The target is a DUF559 domain-containing protein from Actinomycetaceae.

Target sequence: MLARYLRCDPSREAPLMACDAALHQGHTNIETIAALLRGPGSRQALRRLALASPRARSPLETLARLQLYDAGIPFEDGVVIPHVGEVDLLVDGRLVMELDGYTYHEDDFQFAKDRTRDRELVRQGYRVARFTRKDVHLGKVGAEVRSLLAARDDLLGRPHTADGSMAVKNDDKRGSRRPRRS

Starting minibinder sequence: MDEEDEEERREMVEALRHMERNHGGELGRAALRALRAVARADEDEIDAVLERFADELERLARR

Computed backbone of the complex, before any changes:
């Protein structure tokens, strides 16, 4: 059941977790909540609505999403990647985040499947970063992800665009080598 | 004052873009239409844009 929000709390975390749980359980949907975008306070309500997701399976996912959102980092949750399955978060279309909040003593088959998933993600050109429950609770997600995205750009130059065109730099051509960061 | 209005508009555009990115189908398309409308609207028209967005989503909720 939803965590009760009867105590008005200026923190966004508890109300967002309750909203995500209600969405995930099917007690409401985004369209119904969006009807609250009327009248005074509608602009703030829009910002809060944007944070909500029906795909969060735990409060840990909600916290991670909030940290990414506050950092201005574009992401999608609940993305299904062919031959891999559903990942926790896809950041900027290229970095898969997995949240390892469960016990380390899962059975051997589940552990091996996770490693096989990681290799398939890398094969498809994704980077993979795993965050512990502690990483998320310490609020490290935003800064760490920004650092990971910057490191990719520094090492590999401008990535190709999703439409198949080469990432264009001022004077660069195919096969040229030059590190570049913005 | 104008700076606060510009920041609030930016925050609404970012919220709508996030919604469009994370919701497919008719909800995502509605978010994209609202995003474009907020970006073009005069400041005194923004609340009307949000009302139209809410109307569209309420229609989707009934389906």
């Amino acid at each position: 059941m939803l965590a009760r929000y009867l105590r008005c709390d200026p923190s966004r975390e508890a109300p967002l977790m309750a909203c995500d749980a209600a969405l995930h359980q099917g007690h409401t949907n985004i369209e119904t909540i969006a009807a609250l975008l009327r009248g005074p306070g509608s602009r703030q309500a829009l910002r809060r609505l944007a944070l909500a997701s029906p795909r969060a399976r735990s409060p840990l996912e909600t916290l991670a999403r909030l940290q990414l959102y506050d950092a201005g980092i574009p992401f999608e949750d609940g993305v299904v990647i062919p031959h891999v399955g559903e990942v926790d978060l896809l950041v900027d279309g290229r970095l898969v985040m997995e949240l390892d909040g469960y016990t380390y003593h899962e059975d051997d088959f589940q552990f091996a499947k996770d490693r096989t998933r990681d290799r398939e993600l890398v094969r498809q050109g994704y980077r993979v970063a795993r965050f512990t429950r502690k990483d998320v609770h310490l609020g490290k997600v935003g800064a760490e992800v920004r650092s990971l995205l910057a490191a990719r750009d520094d090492l590999l130059g401008r990535p190709h665009t999703a439409d198949g065109s080469m990432a264009v730099k001022n004077d660069d051509k195919r096969g040229s080598r030059r590190p570049r960061r913005s | 004052m104008d700076e606060e209005d510009e920041e609030e508009r930016r925050e609404m555009v970012e919220a709508l873009r996030h919604m469009e990115r994370n919701h497919g189908g008719e909800l995502g398309r509605a978010a994209l239409r609202a995003l474009r409308a907020v970006a073009r609207a005069d400041e005194d028209e923004i609340d009307a844009v949000l009302e139209r967005f809410a109307d569209e989503l309420e229609r989707l909720a009934r389906r």

The structures and binding effects here are model predictions, so experiments might show something different.

Problem: I'm curious whether H18N, in the binder's first helix, leaves the target bound more firmly than the starting design, our initial reference, does.

Solution: No, far less firmly, by prediction. Binder H18 rests against target Y69 and F75, whereas asparagine touches target A50 instead. Binder R21 and N22 also lose contacts along the target's P74 to E76 stretch. The histidine ring probably offers those aromatic residues a surface that a small amide cannot.

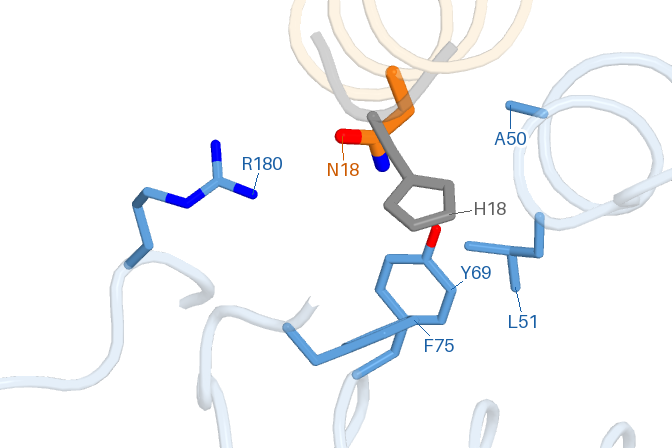
H18N, with the old side chain in gray, the new one in orange, and target residues including A50, L51, Y69 and F75 in blue. Here and below, any dashes link polar atoms that lie close in one sampled model; the text goes by what most predictions agree on, which may be fewer bonds.

Problem: Do A15V and R21M in helix 1, with E43R in helix 3, weaken binding?

Solution: Yes, predicted binding falls sharply. Valine adds a contact with target L46, but methionine gives up the arginine's hold on target P74 and E76. E43R removes a salt bridge to target R43 and puts a like charge near it. Any of the three edits could contribute.

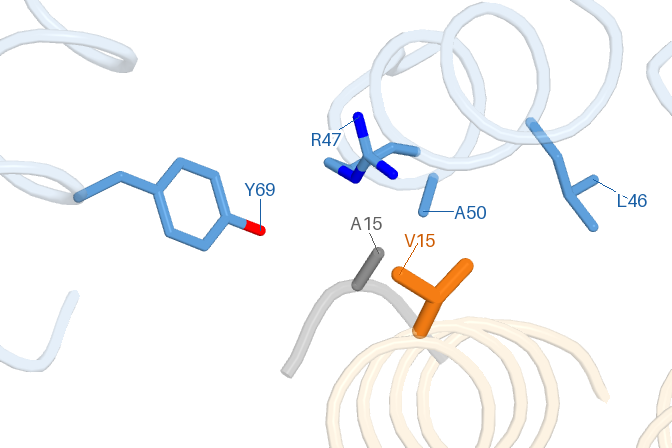
A15V beside target L46, R47, A50 and Y69.

Problem: If the reference acquires E11R and A15L in helix 1 and L27P in helix 2, which way does binding move?

Solution: Far downward, most likely, as no reliable complex is predicted. In the reference, binder E11 pairs with target R47, binder A15 lies against that same arginine, and binder L27 touches target I30. Charge reversal, crowding and a helix-breaking proline are all plausible causes.

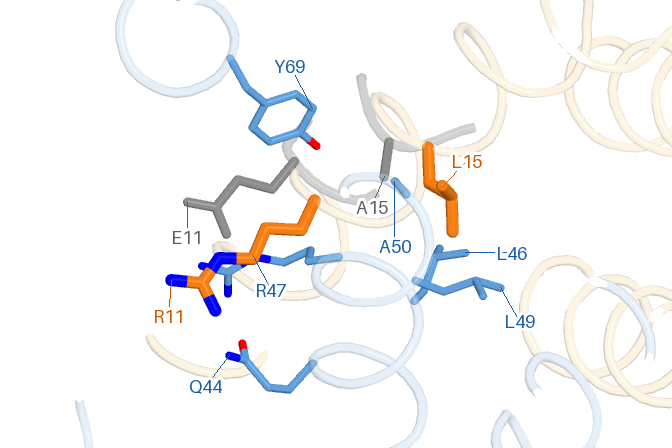
A15L and E11R laid onto the reference pose, near target L46, R47, A50 and Y69.

Problem: Is the target held more firmly with M12L, R21E and E43D?

Solution: No, the prediction is much weaker binding, with no dependable placement of the binder. Before the edits, binder M12 touches target R43 and L46, binder R21 touches target P74 and E76, and binder E43 pairs with target R43. The new glutamate might repel target E76, but its effect is not isolated.

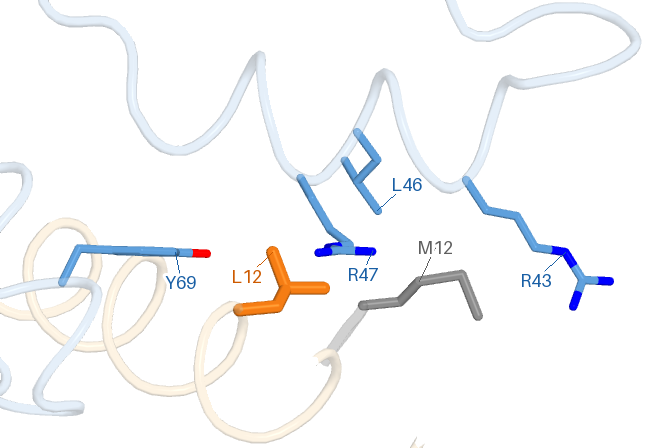
M12L superimposed on the reference pose, with target R43, L46, R47 and Y69.

Problem: Do F53A, D55E and L60Y, all in helix 3, weaken binding?

Solution: Yes, greatly in the model, which cannot settle on a bound arrangement. Alanine removes the ring that covers target L37 and L46, plausibly leaving a hydrophobic gap. The other edits alter a salt-bridge partner of target R38 and a neighbour of target E31, so they may share the blame.

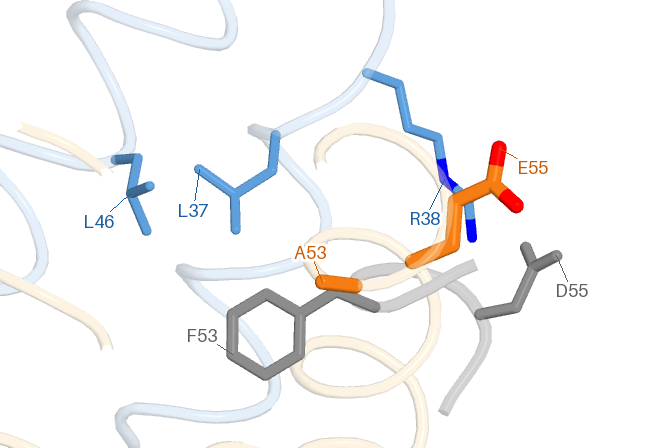
F53A and D55E laid onto the reference pose, beside target L37, R38 and L46.

Problem: Suppose the reference acquires R10E in helix 1. Where does binding go?

Solution: Probably nowhere; the prediction stays flat. Neither side chain keeps steady contact with the target, which may be why the charge reversal is tolerated. Elsewhere, binder E58 gains contact with target A35, while binder E51 loses its hydrogen bond to target G39. The edit is not kept.

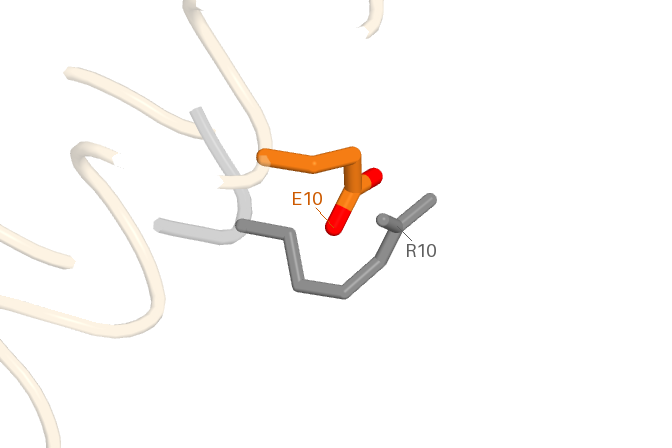
R10E, with no target residue near enough to draw.

Problem: I wonder whether H18F, E43D and L57I give a firmer grip than the reference has.

Solution: No, a far looser one is predicted, and the new contacts are too uncertain to read. The original residues meet target Y69 and F75, target R43, and target A34, respectively. Phenylalanine keeps a ring but lacks histidine's polar nitrogens, and isoleucine branches closer to the backbone than leucine. Which difference matters is unresolved.

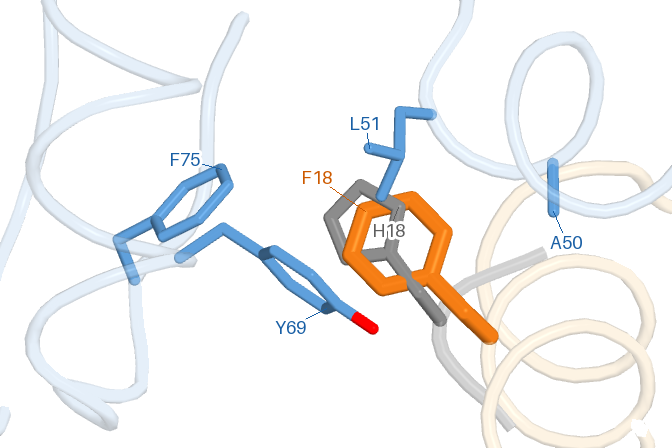
H18F with target A50, L51, Y69 and F75.

Problem: Does V49I, in helix 3, weaken binding?

Solution: No, predicted binding looks unaffected. Neither valine nor the slightly larger isoleucine steadily touches the target, so the extra carbon seems to have nothing to engage. The starting design remains the reference.

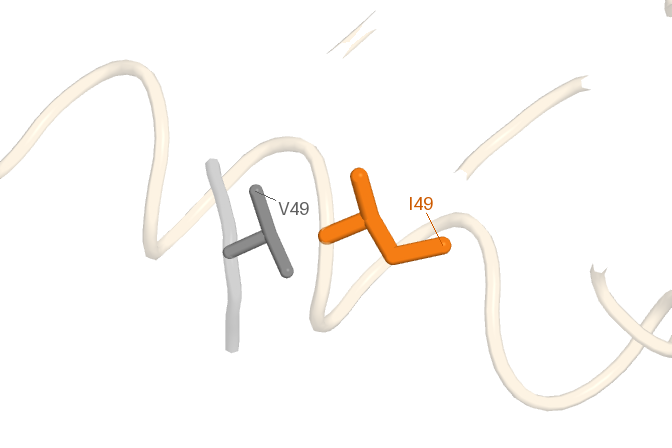
V49I, with no target residue close enough to appear.

Problem: Were the reference to acquire M12L, N22Q and E43D, which direction would binding move?

Solution: Upward, the model predicts, and this design becomes the reference. In helix 1, binder Q22 keeps the backbone hydrogen bond to target R55 and adds another bond to it, giving up asparagine's bonds to the backbone of target F75 and D77. Binder L12 retains target L46 but leaves target R43, where binder D43 makes a backbone hydrogen bond in place of the salt bridge. Binder H18 also gains target L51.

Glutamine's longer reach may help, but no edit is tested alone. M12L and E43D fare badly alongside R21E, so a losing combination need not condemn all its members.

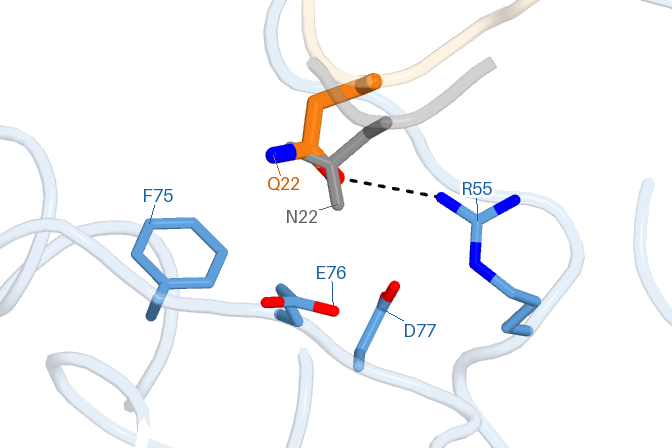
N22Q among target R55, F75, E76 and D77.

Problem: I'd welcome your insight: do L27Y, E51D and A61K secure the target more firmly than the new reference does?

Solution: No, much less firmly, as modelled. In helix 3, binder E51 forms a salt bridge with target R38 and a hydrogen bond to the backbone of target G39. Aspartate hardly reaches either, suggesting that length matters as well as charge. Binder Y27 also loses target I30, and binder K61 only grazes target T32 where alanine touched target E31.

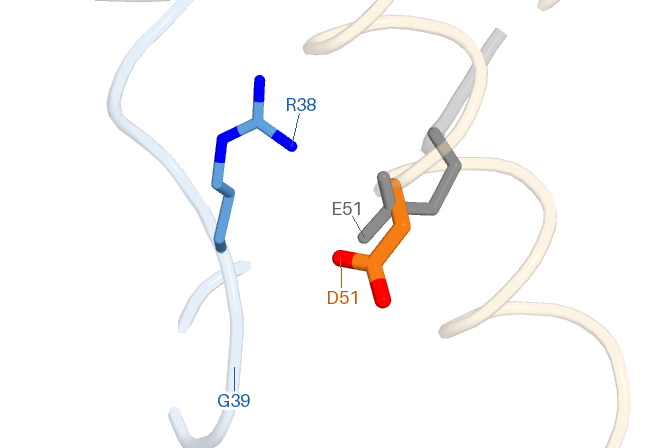
E51D next to target R38 and G39.

Problem: Do I46E, D47E and E51L in helix 3 weaken binding?

Solution: Yes, severely by prediction, leaving no trustworthy picture of the complex. In the reference, binder I46 lies against target R43 while binder D47 pairs with its charge. Both change here, and leucine cannot reproduce binder E51's polar bonds to target R38 and G39. Disturbing both arginine sites at once may be the cause.

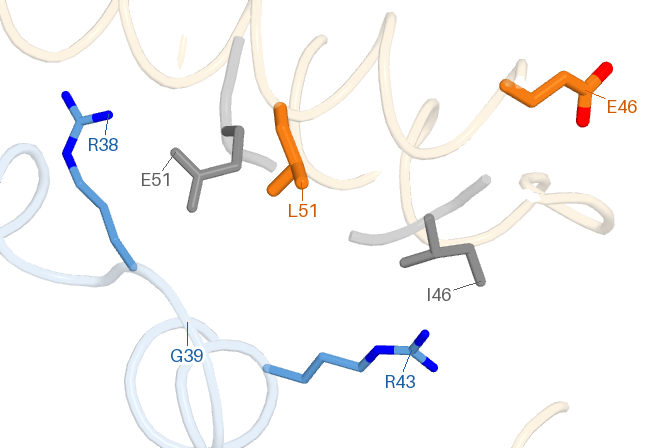
I46E and E51L placed on the reference pose, with target R38, G39 and R43.

Problem: Imagine the reference with L50Y in helix 3. Which way does binding shift?

Solution: Steeply downward, most likely; the model finds no convincing way to seat the binder. Binder L50 nestles against target R43 and L46. Tyrosine is larger, more rigid and polar at its tip, so it probably cannot fit the same space.

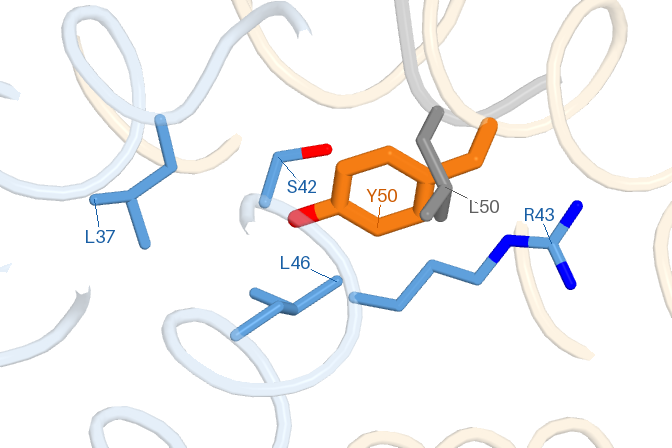
L50Y overlaid on the reference pose, near target L37, S42, R43 and L46.

Problem: I'm curious whether L57M, in helix 3, leaves the target more firmly bound.

Solution: Yes, more firmly in the prediction, and the edit joins the reference. Leucine touches target E31 and A34. Methionine keeps both and extends to target A35, which binder E58 stops touching. Its flexible, unbranched chain may follow this target helix more closely. Farther away, binder D43 gains a salt bridge with target R43.

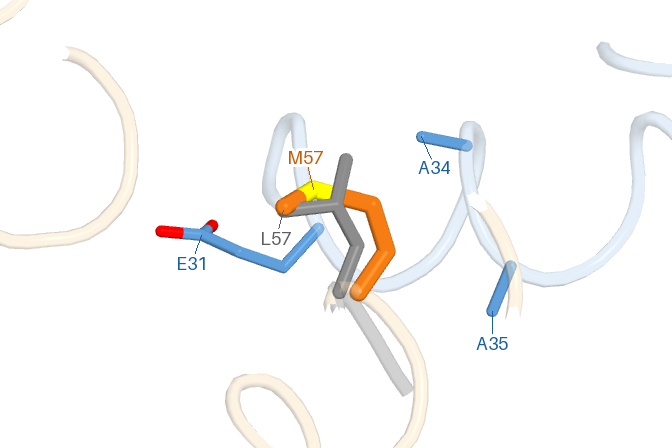
L57M alongside target E31, A34 and A35.

Problem: Does E6R, early in helix 1, weaken binding?

Solution: No, computed binding is about the same, and the edit is left out. Neither residue has a lasting contact with the target. As at binder position 10, reversing a charge away from the interface appears to matter little.

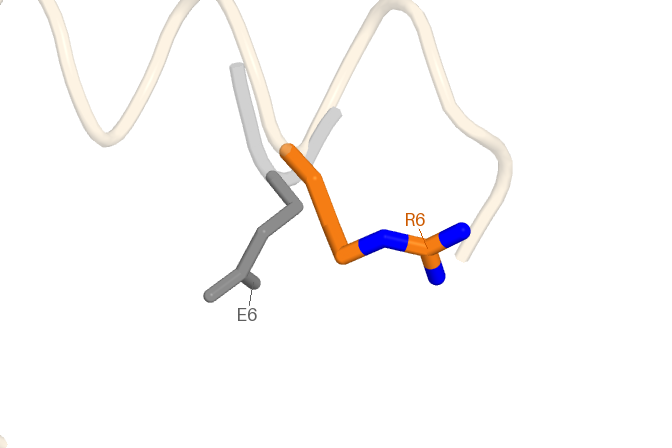
E6R, with no target residue within drawing distance.

Problem: In a hypothetical where the reference acquires F53Y, where does binding head?

Solution: Far downward, according to the model. Both rings lie against target L46. Elsewhere, binder D43 loses its salt bridge to target R43, while binder E14 and L27 gain contact with target Y69 and E31, respectively. These changes do not readily explain so large a drop, though the added hydroxyl may be costly in nonpolar surroundings.

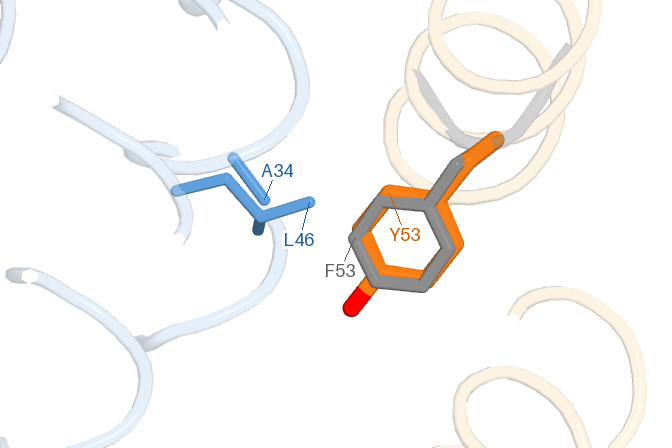
F53Y near target A34 and L46.

Problem: Do E14W, A15V and E58M hold the target more firmly than the reference does?

Solution: No, predicted binding is far weaker despite new contacts. Binder E14 only brushes target Y69, whereas tryptophan spreads over target Y69, G72 and F75, and binder V15 adds target A50. However, binder H18 loses target L51 and Y69, perhaps displaced by these larger neighbours. Binder Q22 trades its backbone bond to target R55 for bonds to target D77, and E58M exchanges a salt bridge with target R38 for contact with target A35.

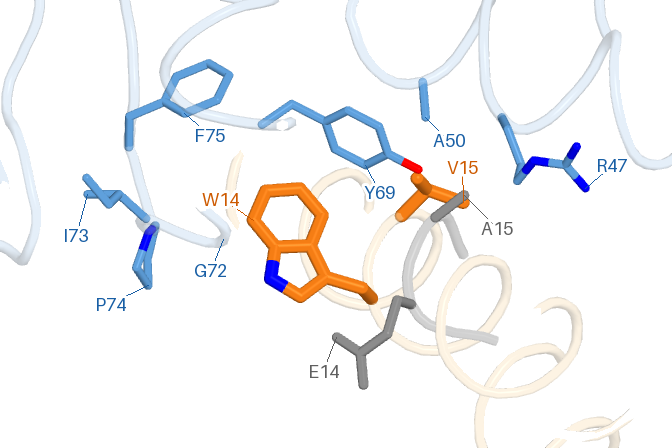
A15V and E14W with target residues including R47, A50, Y69, G72 and F75.

Problem: Does A15L on its own weaken binding?

Solution: Yes, a large loss is predicted. Alanine sits against target R47 and makes a backbone hydrogen bond to target Y69. Leucine touches target R47, A50, L51 and Y69 but lacks that bond. Binder L12 also loses target R47, and binder D43 its salt bridge to target R43. A small residue probably lets helix 1 sit close, consistent with the poor showing of every design carrying valine or leucine here.

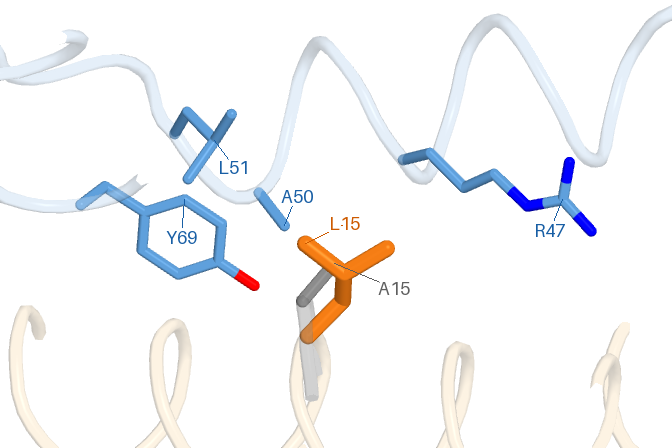
A15L among target R47, A50, L51 and Y69.

Problem: If the reference takes on H18M, L50S and A54V, which direction does binding move?

Solution: Downward, the model expects, and the binder shifts on the target. Binder M18 keeps target L51 and Y69 but swaps target F75 for R47. Binder S50 scarcely reaches target R43, against which leucine rested. Binder V54 still touches target A35 and R38 but lacks alanine's backbone hydrogen bond to the latter. Lost packing and lost hydrogen bonding may both contribute.

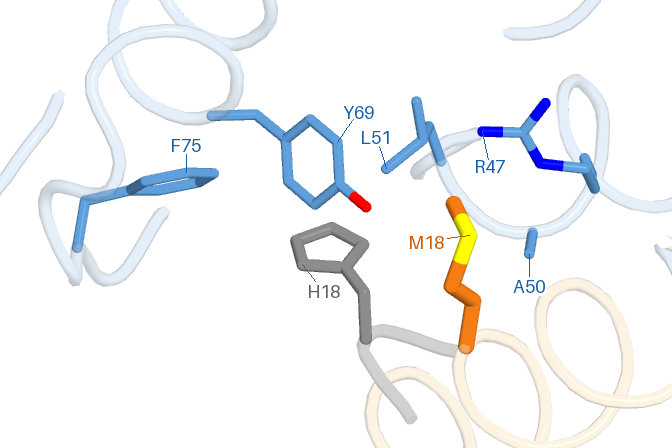
H18M beside target R47, A50, L51, Y69 and F75.

The best design overall carries M12L, N22Q, E43D and L57M. It has a confidently modelled interface and is predicted to bind far better than the start.

Final sequence: MDEEDEEERRELVEALRHMERQHGGELGRAALRALRAVARADDDEIDAVLERFADEMERLARR

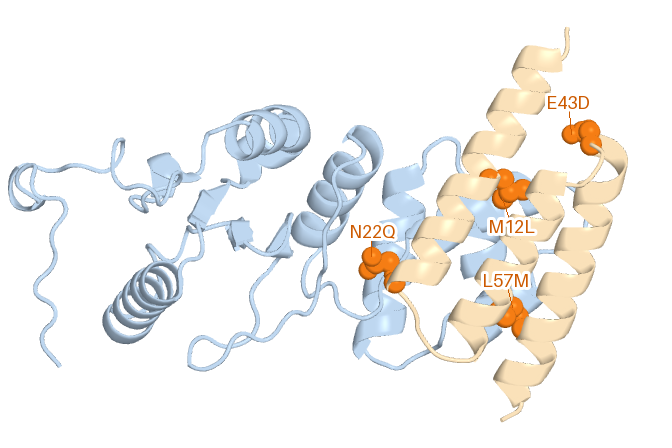
The whole final complex, with the target in pale blue, the binder in pale orange and the side chains that differ from the start as orange spheres.

Against this target, the predictions favor a binder whose first and third helices combine acidic side chains with closely fitted nonpolar ones. Binder E8, D43 and D47 pair with target R43, and binder E8 also reaches target R47. Binder E51, D55 and E58 surround target R38. For packing, the preferred binder residues are L12, L16 and F53 against target L46, I46 and L50 against target R43, and a flexible M57 along target E31, A34 and A35. Helix 1 does best with a small alanine at 15, histidine at 18 against target Y69 and F75, and glutamine at 22 bonded to target R55, although binder L12, Q22 and D43 are supported only as a group.

The predictions argue most directly against added bulk at binder position 15, asparagine at 18, and tyrosine at 50 or 53. Designs that remove the acids facing the target's arginines, or shorten binder E51, also fare badly, though always with other edits present. The edits at binder positions 6, 10 and 49, away from the interface, change little. Larger side chains are best avoided where their new contacts come at the expense of existing hydrogen bonds and salt bridges.